Biochemist: The target is a putative thymidylate synthase from Methanothermobacter marburgensis: AYEISVDEIAEGWLKLVEKIMSDGREIRDERGSLTREVMNTVVTIKNPLGRSGDFYHLPARSLINIRVPEGYFWSGEKLEKYSEQFLSDDRKGFVYTYGNRLRAHFGVDQVDRAIERLKNCKESRRATMVTWDPKIDTESDEVPCMILVDFKVREGRLFTTALWRSHDIYGAWFPNAVGLAYLADHVASEVGVEVGHITIHSISAHIYEVNFKEAKEVIKNG

The starting design is a 64-residue minibinder: SIEEAIEELKEILSAVEDEFVEYFHYNRPINDDPDMAEVSATLKTLSDVMNALLEAISKLEELL

How does it sit on the target?

Structural biologist: It has two helices joined by a loop, but the prediction cannot place it reliably. All structures and effects here are computed, and none is confirmed by experiment. Each mutant is built on and compared with the best design so far, the reference.

Biochemist: What does H25F+P29E+M36K do?

Structural biologist: Predicted binding is about level, so the reference stays. This mutant does find a position: in the first helix, Phe25 lies against the target's Tyr82, Phe94, Tyr96 and Thr97, and Glu29 hydrogen-bonds to its Tyr96, Tyr98 and Asn176. In the second, Lys36 meets target Tyr208 and Val210.

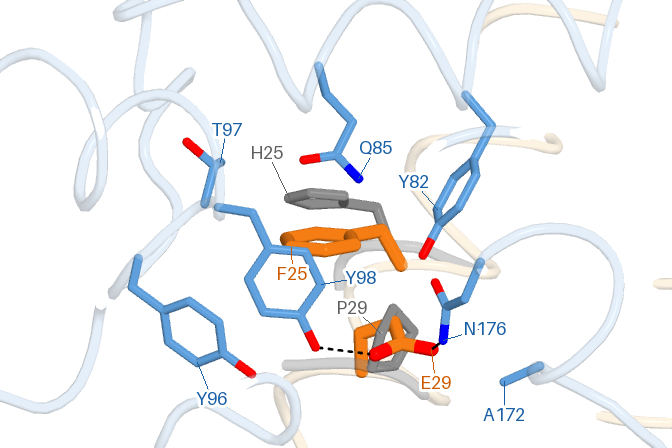
P29E and H25F near target Tyr82, Tyr96 and Tyr98, with old side chains gray, new ones orange and target residues blue. Dashes in these pictures mark polar contacts in a single prediction; some don't hold up in repeat predictions, and the text doesn't count them.

Biochemist: And F24M, in the first helix?

Structural biologist: It is expected to hurt. A flexible chain replaces an aromatic ring, but neither version is placed well enough to show why that matters.

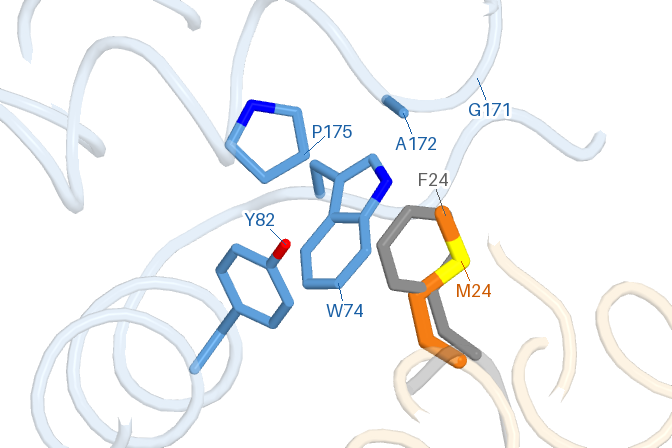
F24M beside target Trp74, Tyr82 and Ala172.

Biochemist: What about D18W+D33R?

Structural biologist: The prediction hardly moves. The first helix and the loop each lose an acid, and the placement remains uncertain.

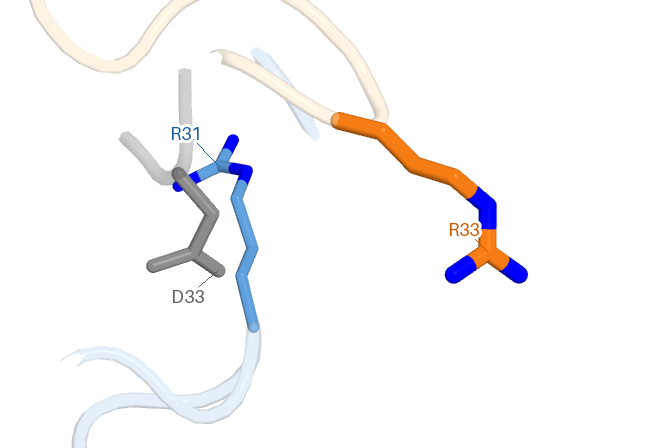
D33R near target Arg31, with the old binder laid onto the new pose.

Biochemist: How does F20D fare?

Structural biologist: It is predicted to be neutral. A first-helix ring becomes a small acid, with no dependable contacts to interpret.

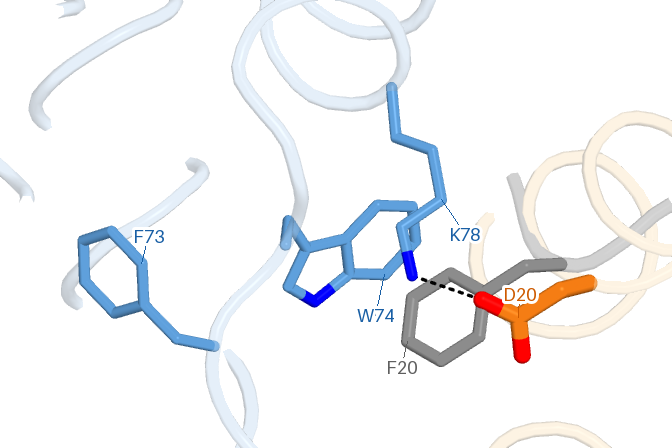
F20D beside target Phe73, Trp74 and Lys78.

Biochemist: And E17Y+I30L+D33A?

Structural biologist: That is a poorer predicted binder. It removes acids from the first helix and loop and reshapes a hydrophobic side chain, but its position is unresolved and no single substitution can be blamed.

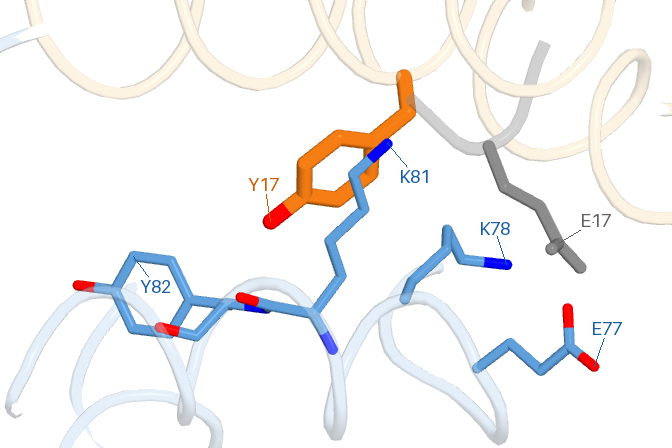
E17Y near target Glu77, Lys78 and Lys81.

Biochemist: What does D32E do in the loop?

Structural biologist: It is probably a poorer predicted binder. The acid grows by one methylene, but without a settled placement I cannot give a structural reason.

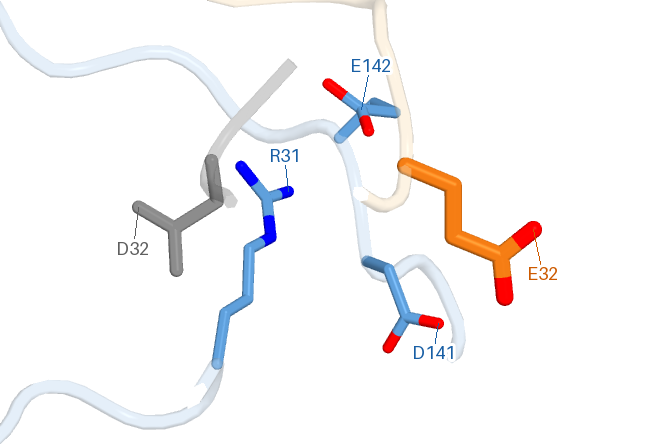
D32E near target Arg31, Asp141 and Glu142, with the old binder laid onto the new pose.

Biochemist: What about E22N+P29E+S40Y?

Structural biologist: It is a better predicted binder and becomes the reference, now with a defined position. Asn22 touches target Phe94, and Glu29 hydrogen-bonds to target Tyr96 and Tyr98. From the second helix, Tyr40 nestles among the target's Phe73, Gly171, Val210 and Asn211, hydrogen-bonding to Asp168 and the Gly171 backbone. Tyrosine offers reach and surface that serine lacks, and losing proline may ease the helix. The credit cannot be divided, though P29E brings no gain in its earlier combination.

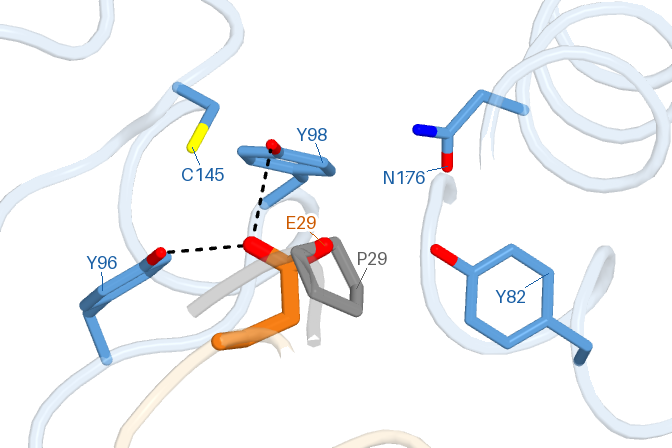
P29E among target Tyr82, Tyr96 and Tyr98.

Biochemist: And P34S+M50E?

Structural biologist: The pair is expected to help, and both are kept. In the second helix, Glu50 retains methionine's contact with target Lys78 and adds a salt bridge. In the loop, Ser34 only grazes target Arg31, where proline rests against it. Binder Val21 also reaches target Trp74. The charge pairing is a plausible cause, but is not isolated.

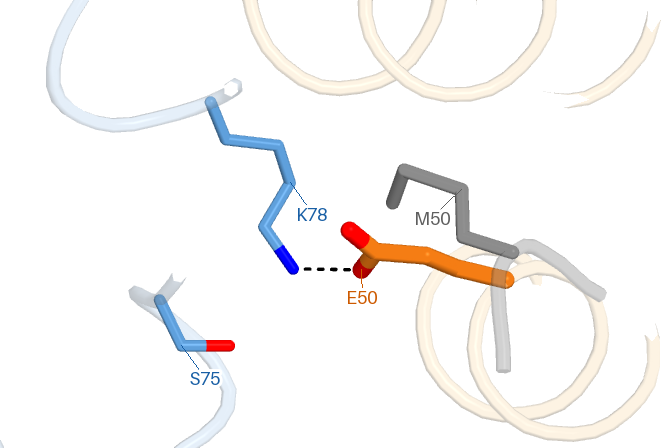
M50E beside target Ser75 and Lys78.

Biochemist: How does E17Q fare?

Structural biologist: Predicted binding is much the same, so Glu17 stays. Glutamine still lies along target Lys78 and Lys81 but leaves Glu77, suggesting that this charge matters little here.

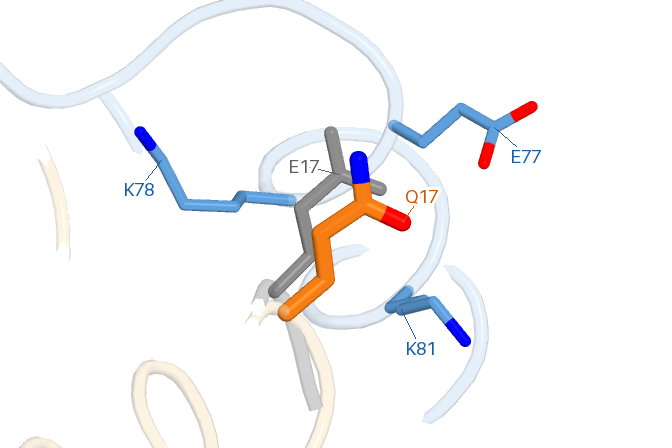
E17Q beside target Glu77, Lys78 and Lys81.

Biochemist: And the combination E17Q+F24H+Y40Q?

Structural biologist: It makes no clear predicted difference and is not kept. Gln17 retains its neighbors. His24 preserves phenylalanine's contacts with target Trp74, Tyr82 and Ala172, losing Gly171. Gln40 still touches target Phe73 and Val210, trading tyrosine's hydrogen bonds for one to Asn211. A ring at 24 and a long polar side chain at 40 may be adequate stand-ins.

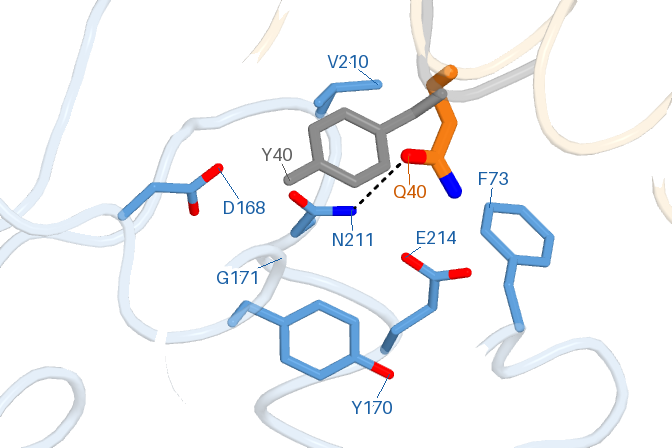
Y40Q among target Phe73, Asp168, Val210 and Asn211.

Biochemist: What does D32E do on this reference?

Structural biologist: It gives a far better predicted binder and is carried forward. Asp32 sits against the target's Asp141 and Glu142, acid beside acid. The longer Glu32 leaves them and forms a salt bridge with target Arg165. Exchanging repulsion for attraction likely explains the gain, even though binder Asp33 now approaches target Glu30 and Asp141. The same substitution probably hurts the starting design, so the extra reach may pay only once the binder is seated.

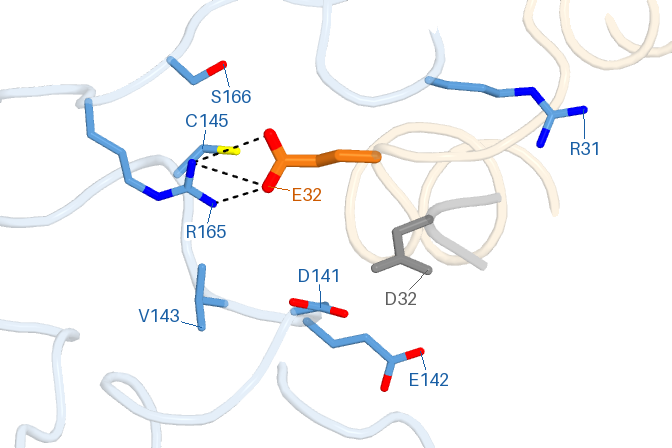
D32E among target Asp141, Glu142 and Arg165.

Biochemist: What about R28I, in the first helix?

Structural biologist: It is expected to help slightly, and joins the reference. Isoleucine gives up arginine's salt bridge with target Asp168 while still touching that residue. Elsewhere, hydrogen bonds appear from the Glu29 backbone to target Tyr96, from Glu32 to target Ser166, and from Tyr40 to the backbone of target Gly171. Perhaps the compact side chain lets its neighbors settle.

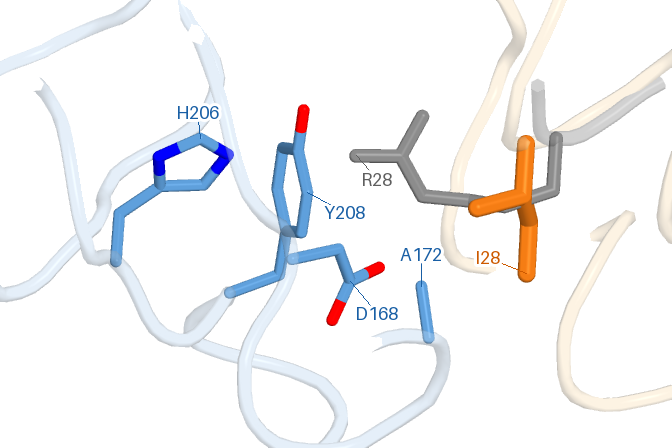
R28I near target Asp168, Ala172 and Tyr208.

Biochemist: And F24L+Y40L?

Structural biologist: That is a far poorer predicted binder. Leu24 keeps target Trp74 but loses Tyr82 and Ala172. Leu40 touches only target Tyr72 and Val210, and cannot make tyrosine's hydrogen bonds. Binder Phe20, Val21 and His25 also lose contacts with target aromatics. Hydrophobicity alone seems insufficient, though I cannot apportion the loss between the two substitutions.

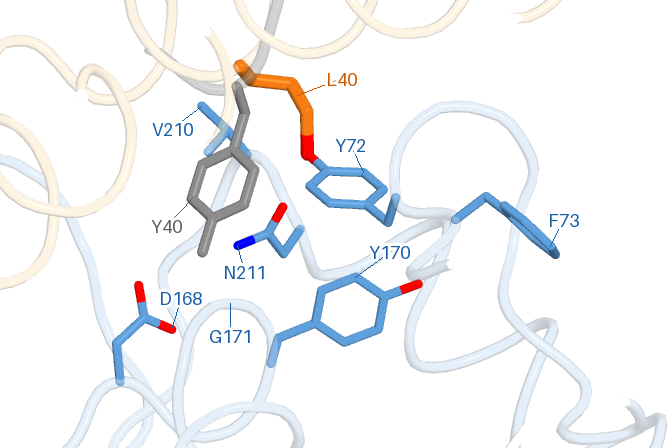
Y40L among target Tyr72, Phe73, Asp168 and Val210.

Biochemist: How does I28W fare?

Structural biologist: It is expected to hurt. Tryptophan adds contacts with target Phe73 and Gly171 and a hydrogen bond to Asp168. However, binder Glu32 loses its salt bridge to Arg165 and nears target Glu30, while His25 and Glu29 lose interactions with target Tyr96. The bulky ring appears to gain local contact by displacing more valuable ones.

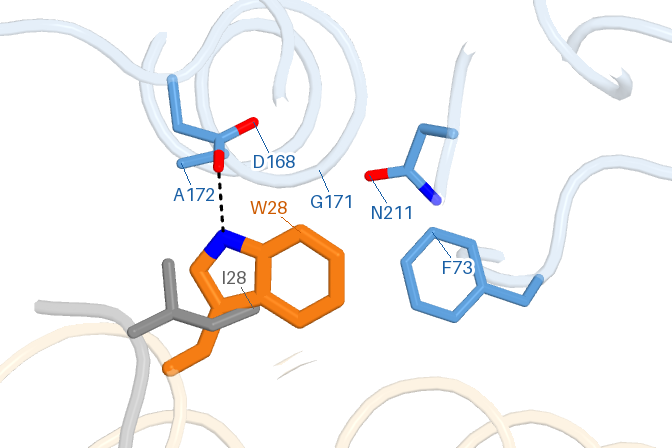
I28W beside target Phe73, Asp168 and Gly171.

Biochemist: What about S14W, earlier in that helix?

Structural biologist: The prediction is essentially unchanged, and Ser14 stays. The backbone hydrogen bond to target Lys81 survives, while ring contact replaces serine's side-chain bond. Binder Glu17 and Asp18 lose their salt bridges to that lysine, but Asp18 finds target Lys92, so the changes may cancel.

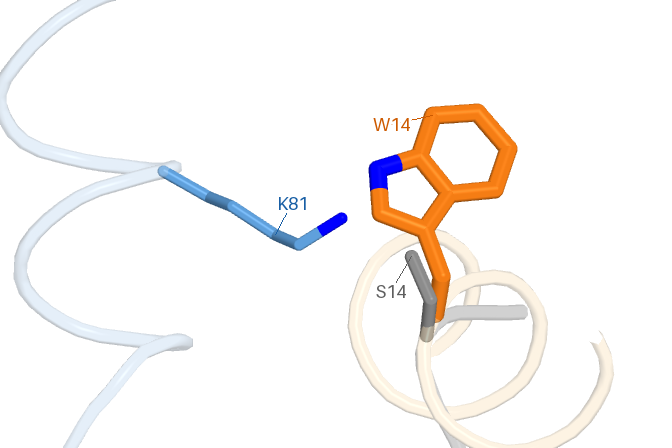
S14W beside target Lys81.

Biochemist: And A37Y, in the second helix?

Structural biologist: It is a comparable predicted binder, so the reference holds. Alanine just brushes target Val210, whereas tyrosine leans on it and hydrogen-bonds to Glu209. That may be offset by Glu17 losing its salt bridge to target Lys81 and Ile28 parting from target Asp168.

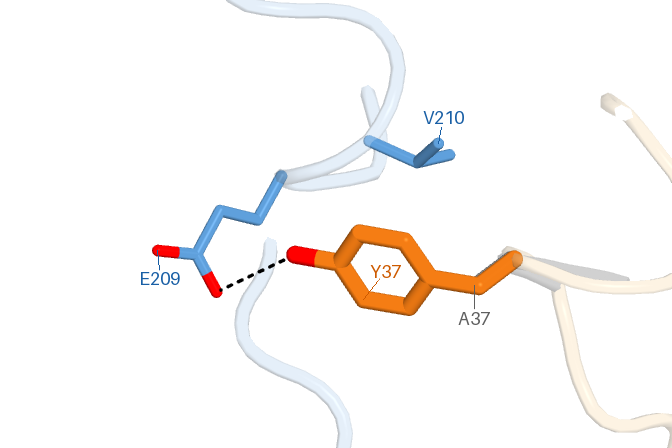
A37Y beside target Glu209 and Val210.

Biochemist: What does I28E+Y40L do?

Structural biologist: It makes a poorer predicted binder. Glu28 puts a negative charge beside target Asp168. Leu40 keeps target Phe73 and Val210 but loses the hydrogen bonds to Asp168 and Gly171. Either substitution could contribute, and the Glu29 backbone bond to target Tyr96 and the Glu32 bond to target Ser166 disappear too.

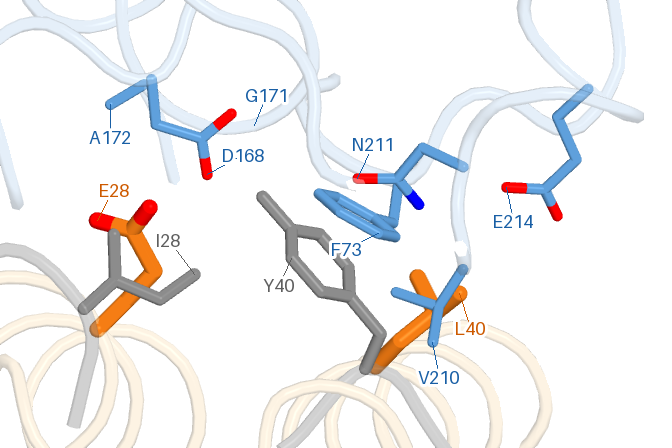
Y40L and I28E among target Phe73, Asp168, Gly171 and Val210.

Biochemist: Which design comes out best overall?

Structural biologist: The one carrying E22N+R28I+P29E+D32E+P34S+S40Y+M50E, a far better predicted binder than the start, with a confidently modelled interface: SIEEAIEELKEILSAVEDEFVNYFHYNIEINEDSDMAEVYATLKTLSDVENALLEAISKLEELL

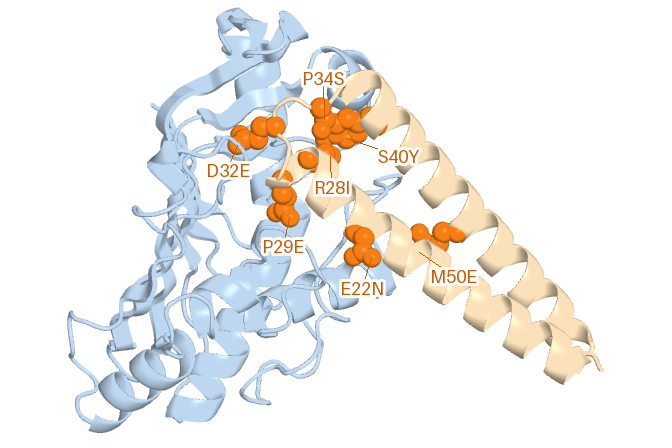
The final complex, with the target pale blue, the binder pale orange and side chains that differ from the start as orange spheres.

Biochemist: So what does this target want from a binder?

Structural biologist: The predictions favor a first helix that covers the target's aromatic surface: Phe20, Val21 and Phe24 around target Trp74, and Asn22, His25 and Ile30 around target Phe94, with Glu29 hydrogen-bonding to target Tyr82 and Tyr96. Once the binder is seated, the clearest preference is glutamate at 32, long enough to reach target Arg165. At 28, compact isoleucine is slightly preferred to arginine.

Position 24 appears to suit a ring, and 40 a side chain that both fills space and hydrogen-bonds, such as tyrosine. Acids at 17, 18 and 50 complement target Lys78 and Lys81, although the charge at 17 looks dispensable.

The predictions argue against a short acid at 32 stranded beside the target's acids, tryptophan at 28, and leucine at 40 combined with either leucine at 24 or glutamate at 28. Larger rings at 14 and 37 add local contact with no expected benefit.